The starting design is a 68-residue minibinder that lays its first helix and the preceding loop across a mostly helical face of its target, an RNase H type-1 domain-containing protein from Bacteria candidate phyla.

Target: MGREGEPVHKLFVHTCGISRGNPGAAAVGLLLLDEQGHVVEEVGELIGRATPEVAEYKALIAGARKAADYSPDEAVFLTDSHVLVNQVNGVSQPREPHLQYLNQLALELLGQLPKWRLNYLESDANSAARRLAEQAFREKNRSERERARLARELSERLSLLSLDELRKVESFIRSLRAKSA

Starting binder: LKPYENFGGADEYGYEVLLEMHQEQAAYFKERLAAGSPNPEQRREIVANREAVYRRLAELYREYRAAQ

Backbone model:
């Protein structure tokens, strides 16, 4: 939905993709700033298994989609990937078919903006976007630890229940699983 | 948006990426249709783009199976 009367003239879109392997578990971080440097939006998101190059492209693509939501007159994308900058700006070309597709998709999404640029930023200057990607891993880990703790505690409590009580719990669990299916 | 026409030479990981990104692109167009009431021309364009993505997904699936 486009918003009338709420102008966003120029967006600065920091993107970062990280991967813990080639390929490995991966995440993207997005930081959208207005002209005054105020935070418009922050995104940290796990993206499943990806190579470093795929993670950087997916971060840019996600950034382009987010930028379009604000209907800016101009968006300046910022990344600490020299390879991504060179390939999107046409200095070099990816070799692999899937990277060629990601390059084409990125250019098509960027081209829907009235004006766009993609610039290189040194890693230290892009640390906020990288931190957002890293936070996605930390949140997943925290959530998994909490689930494991609760499962262990419930198992201990179940061992104290009577047969009749266990049958009620079993029925409730079956109800939960049926709704989720 | 135009689907990329030639994916020959992709390995298994490459096909996984291609499939995933086309699925994500289809979802993106679905969200744009749901987000508001674009004018009729915009709606037709989004629908056509989404249909093109689905057609390419079917082709990618066939290409992936042939490469197995």
């Amino acid at each position: 939905m486009g918003r009338e009367g709420e102008p966003v003239h120029k967006l600065f879109v920091h993107t970062c993709g990280i991967s813990r392997g080639n390929p490995g578990a991966a995440a993207v971080g997005l930081l959208l700033l207005d002209e005054q440097g105020h935070v418009v939006e922050e995104v940290g998101e796990l993206i499943g298994r990806a190579t470093p190059e795929v993670a950087e492209y997916k971060a840019l693509i996600a950034g382009a989609r987010k930028a379009a939501d604000y209907s800016p007159d101009e968006a300046v994308f910022l990344t600490d990937s020299h390879v991504l900058v060179n390939q999107v700006n046409g200095v070099s070309q990816p070799r692999e078919p899937h990277l060629q597709y990601l390059n084409q998709l990125a250019l098509e999404l960027l081209g829907q903006l009235p004006k766009w640029r993609l610039n290189y930023l040194e890693s230290d200057a892009n640390s906020a976007a990288r931190r957002l990607a890293e936070q996605a891993f930390r949140e997943k880990n925290r959530s998994e630890r909490e689930r494991a703790r609760l499962a262990r505690e419930l198992s201990e409590r179940l061992s104290l229940l009577s047969l009749d009580e266990l049958r009620k719990v079993e029925s409730f669990i079956r109800s939960l699983r049926a709704k989720s299916a | 948006l135009k689907p990329y026409e030639n994916f020959g030479g992709a390995d298994e990981y490459g096909y996984e990426v291609l499939l995933e990104m086309h699925q994500e692109q289809a979802a993106y167009f679905k969200e744009r249709l749901a987000a508001g009431s674009p004018n009729p021309e915009q709606r037709r364009e989004i629908v056509a783009n989404r249909e093109a993505v689905y057609r390419r997904l079917a082709e990618l699936y066939r290409e992936y199976r042939a490469a197995q």

All structures and effects described here are computed predictions, plausible but untested by experiment.

The binder's Tyr13, Val17, Leu18 and Met21 cover a patch around the target's Val54, His98 and Tyr101, while its Glu20 and Glu24 pair with the target's Lys58. Each design is made from, and compared with, the best so far, called the reference.

What happens with valine in place of Glu20 and histidine in place of Arg32?

Result: The pair is predicted to diminish binding sharply. Valine cannot keep the salt bridge to the target's Lys58, whereas Arg32 only grazed the target's Gln112. That points to position 20, but the substitutions are not separated and the binder cannot be placed reliably.

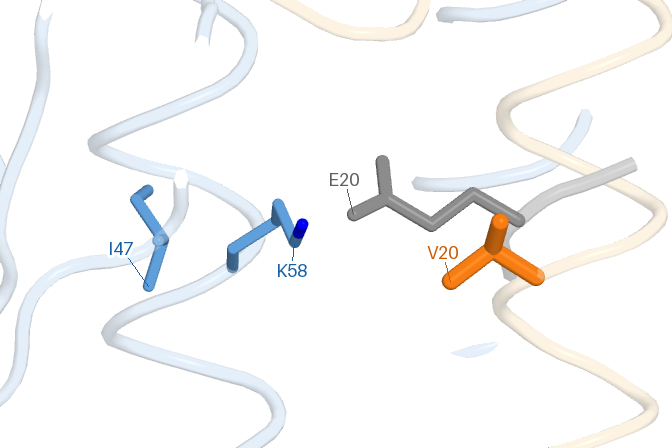
Valine (orange) in place of Glu20 (gray), overlaid on the reference pose, with target Ile47 and Lys58 (blue). Each close-up shows one of several predicted models, with close polar atoms joined by dashes; only those that persist from model to model count as bonds in the text.

How does glutamate in place of Tyr28 fare?

Result: This is a poorer predicted binder. The tyrosine rested against the target's Arg65. Glutamate offers a complementary charge but probably too little surface, although its pose is uncertain.

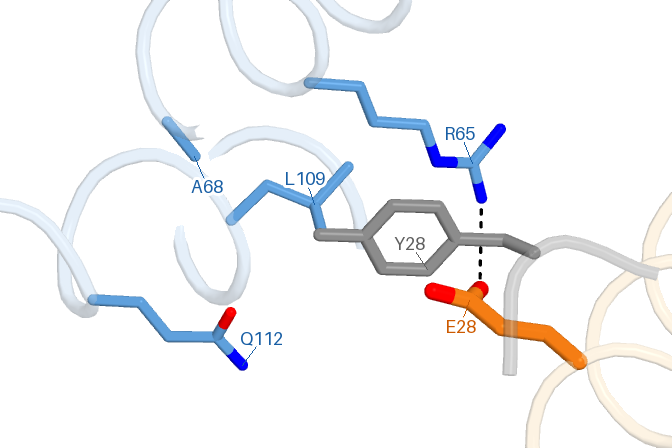
Glutamate in place of Tyr28, with target Arg65, Ala68, Leu109 and Gln112.

What about alanine in place of Leu1?

Result: It is predicted to boost binding greatly, and this design becomes the reference. Leucine touched the target's Glu108, while alanine has no lasting partner. Elsewhere, binder Val17 and His22 gain contacts with target Leu102 and Leu105, and binder Glu24 switches from target Lys58 to Arg65. Some other contacts lapse, but releasing the chain's tip may let the helix settle better.

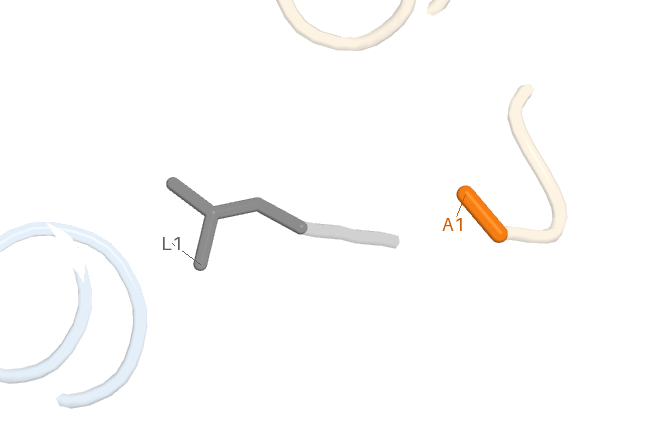
Alanine in place of Leu1, with the old binder overlaid on the new pose and no target residue nearby.

What does aspartate in place of Glu20 do?

Result: Predicted binding falls steeply. The salt bridge to the target's Lys58 disappears, and binder Val17 leaves target Val54. Aspartate keeps the charge but is one carbon shorter, so reach appears to matter.

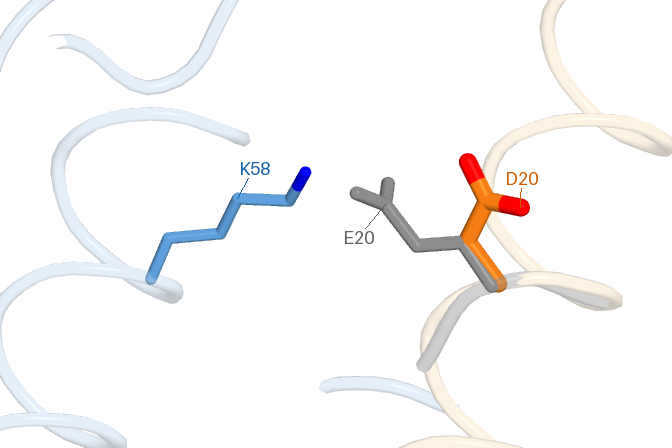
Aspartate in place of Glu20, with target Lys58.

How does isoleucine in place of Tyr28 compare?

Result: It makes a much poorer predicted binder. In the current reference, tyrosine lies against the target's Arg65 and Leu109 and hydrogen bonds to Asp69 and the Arg65 backbone. Isoleucine yields no trustworthy pose, suggesting that hydrophobicity alone cannot replace a broad ring.

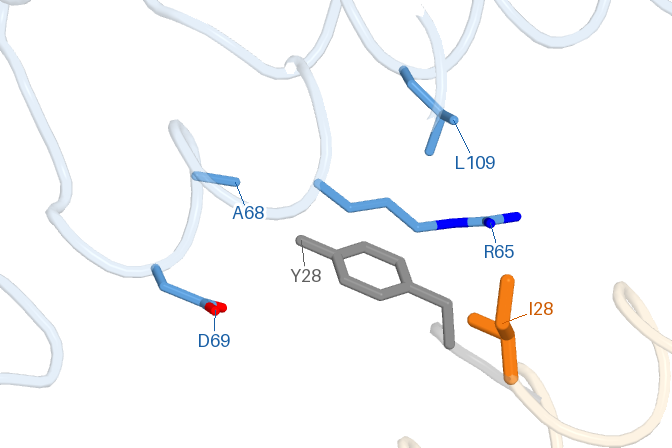
Isoleucine in place of Tyr28, with target Arg65, Ala68, Asp69 and Leu109.

What follows from valine in place of Leu18?

Result: The substitution is predicted to diminish binding greatly. Valine still meets the target's His98 and Tyr101, but binder Phe7 loses Tyr101, and Met21 replaces His22 against target Leu105. The shorter, branched side chain, less comfortable in a helix, may shift the surrounding fit.

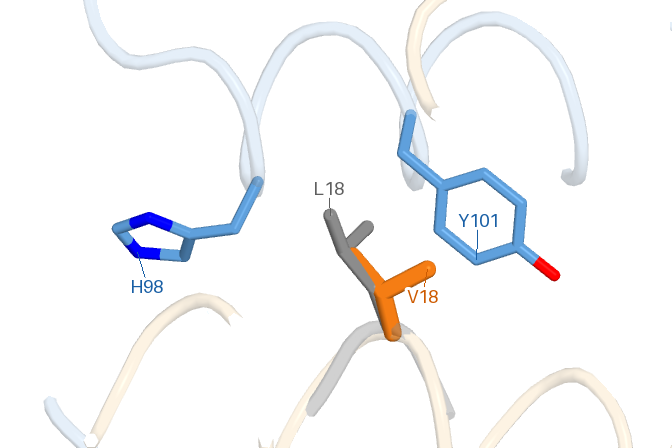
Valine in place of Leu18, with target His98 and Tyr101.

And lysine in place of Arg32?

Result: Predicted binding is essentially unchanged, so the reference keeps arginine. Both form a salt bridge with the target's Asp69, and either positive group seems to serve.

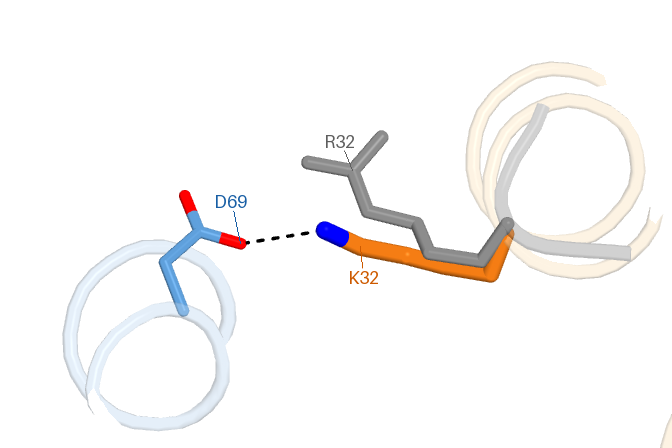
Lysine in place of Arg32, with target Asp69.

What happens with serine in place of Met21 and phenylalanine in place of Ile46?

Result: Together they give a far poorer predicted binder. Methionine reached the target's Lys58, Ile61 and Leu102, whereas serine meets only Tyr101. On the binder's second helix, phenylalanine merely brushes the target's Glu108, where isoleucine sat snugly. Lost nonpolar packing is a likely cause, though either substitution could be responsible.

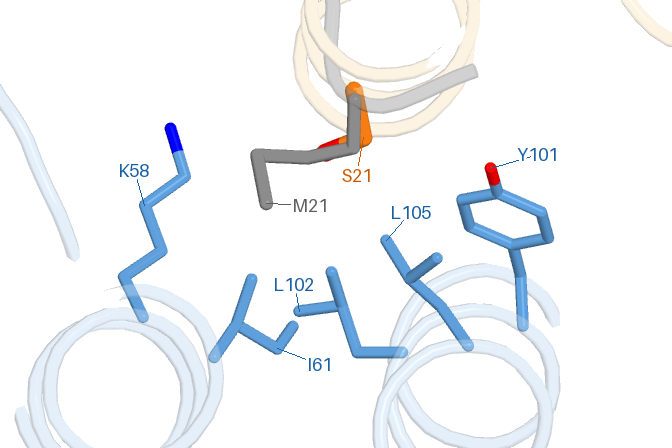
Serine in place of Met21, with target Lys58, Ile61, Tyr101, Leu102 and Leu105.

How does tryptophan in place of Arg50 fare?

Result: Modelled binding is greatly diminished. From the second helix, arginine lay along the target's Leu105 and formed a salt bridge with Glu108. Tryptophan contacts the target's Tyr101 and Leu105, which apparently cannot make up for losing the charge pair.

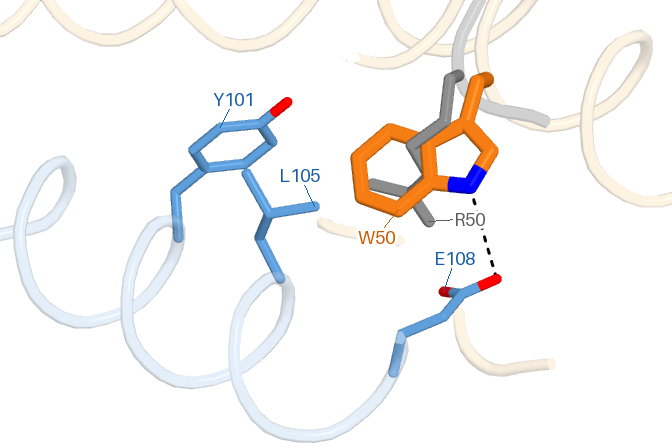
Tryptophan in place of Arg50, with target Tyr101, Leu105 and Glu108.

What about asparagine in place of Ile46?

Result: This design is a much poorer predicted binder. Asparagine gives up isoleucine's contact with the target's Glu108, and binder His22 and Gln25 lose interactions with target Leu105. A compact nonpolar residue here may brace the neighboring interface.

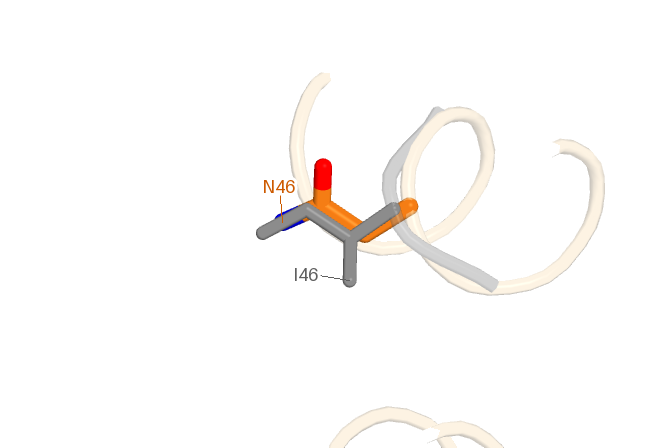
Asparagine in place of Ile46, with the old binder overlaid on the new pose and no target residue nearby.

What do tryptophan in place of Tyr28 and asparagine in place of Arg43 do?

Result: They are predicted to boost binding, and both enter the reference. Tryptophan forfeits tyrosine's hydrogen bonds but spreads across the target's Arg65, Ala68, Leu109 and Gln112. Asparagine keeps arginine's hydrogen bond to Gln112, and binder Arg32 trades its salt bridge with target Asp69 for a hydrogen bond to Gln112 too. The broader ring may help, but neither substitution is tested alone.

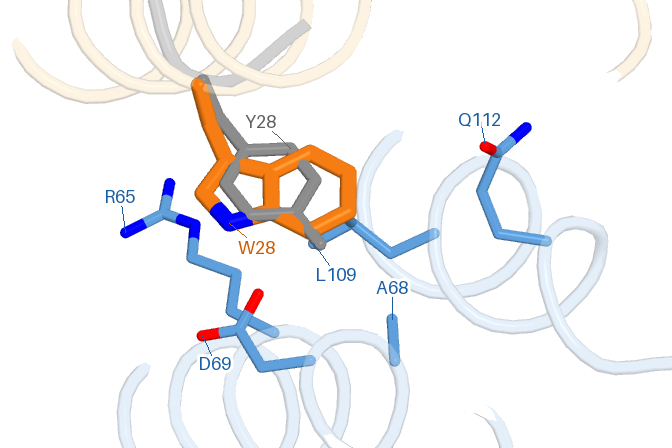
Tryptophan in place of Tyr28, with target Arg65, Ala68, Asp69, Leu109 and Gln112.

How does leucine in place of Ala10 compare?

Result: It gives a better predicted binder and is carried forward. Alanine had no stable contact in the reference, while leucine extends from the loop to the target's Pro97 and His98, plausibly burying more surface at the interface's edge.

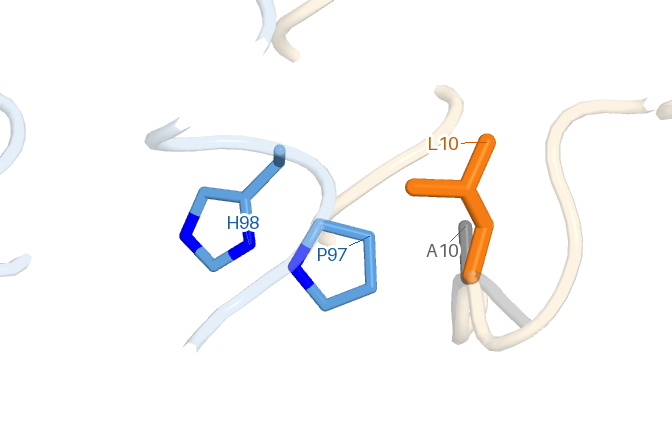
Leucine in place of Ala10, with target Pro97 and His98.

What follows from phenylalanine in place of Tyr4?

Result: Expected binding stays about level, and tyrosine is retained. Phenylalanine lacks the hydroxyl and no longer stays against the target's Tyr101, suggesting that this loop contact contributes little.

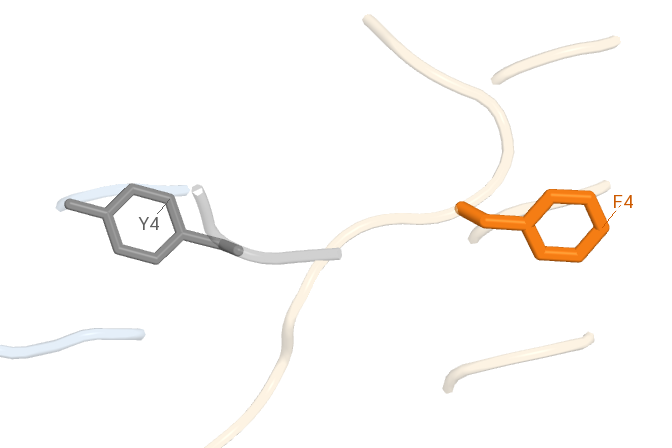
Phenylalanine in place of Tyr4, with the old binder overlaid on the new pose and no target residue nearby.

And glutamate in place of Arg32?

Result: The substitution is predicted to diminish binding. Arginine's hydrogen bond to the target's Gln112 goes, and binder Trp28 and Asn43 also lose hold of that residue. Glutamate sits near the target's Asp69, so repulsion probably loosens this end.

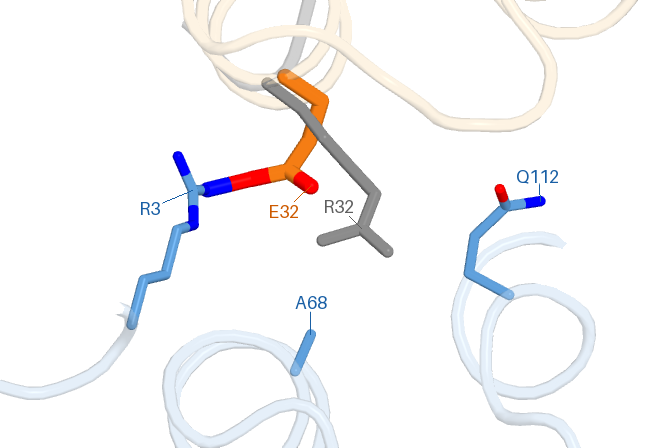
Glutamate in place of Arg32, with target Arg3, Ala68 and Gln112.

What happens with histidine in place of Trp28 and serine in place of Ile46?

Result: Predicted binding drops sharply. Of tryptophan's target partners, histidine retains only Arg65, and serine loses isoleucine's contact with the target's Glu108. Both side chains are smaller and more polar, and their shares of the loss cannot be separated.

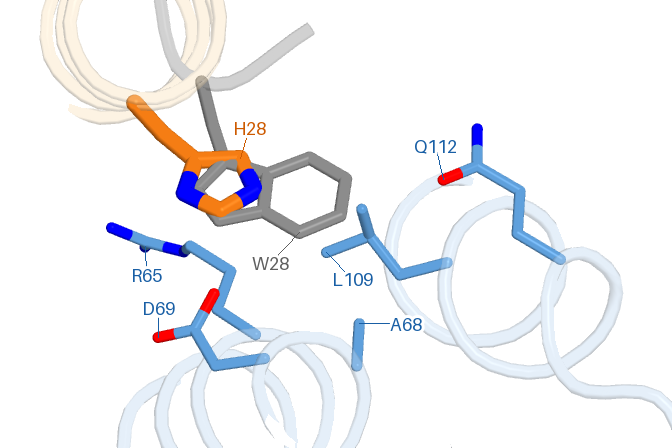
Histidine in place of Trp28, with target Arg65, Ala68, Asp69, Leu109 and Gln112.

The best design overall carries Ala1, Leu10, Trp28 and Asn43. It is a far better predicted binder than the start, with a confidently modelled interface.

Final binder: AKPYENFGGLDEYGYEVLLEMHQEQAAWFKERLAAGSPNPEQNREIVANREAVYRRLAELYREYRAAQ

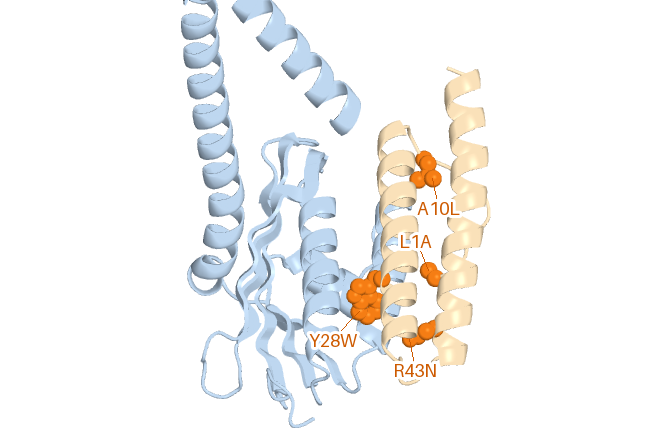
The final complex, with the target pale blue, the binder pale orange and side chains that differ from the start as orange spheres.

For this target, the predictions favor a nonpolar core flanked by long, charged side chains. Binder Leu18 and probably Met21 anchor that core around the target's His98, Tyr101 and Leu102, and Leu10 extends it to target Pro97. Binder Tyr13 and Val17 sit alongside, though neither is varied. At the flanks, the models prefer glutamate at binder position 20 to reach target Lys58, and arginine at 50 with isoleucine at 46 beside target Glu108.

They also favor a large aromatic ring at binder position 28, over the target's Arg65 and Leu109, arginine or lysine at 32, and alanine over leucine at 1. The things to avoid are shortening the side chains at 18 or 20, giving up the large ring at 28, and putting a negative charge at 32, a small polar residue at 46 or tryptophan at 50.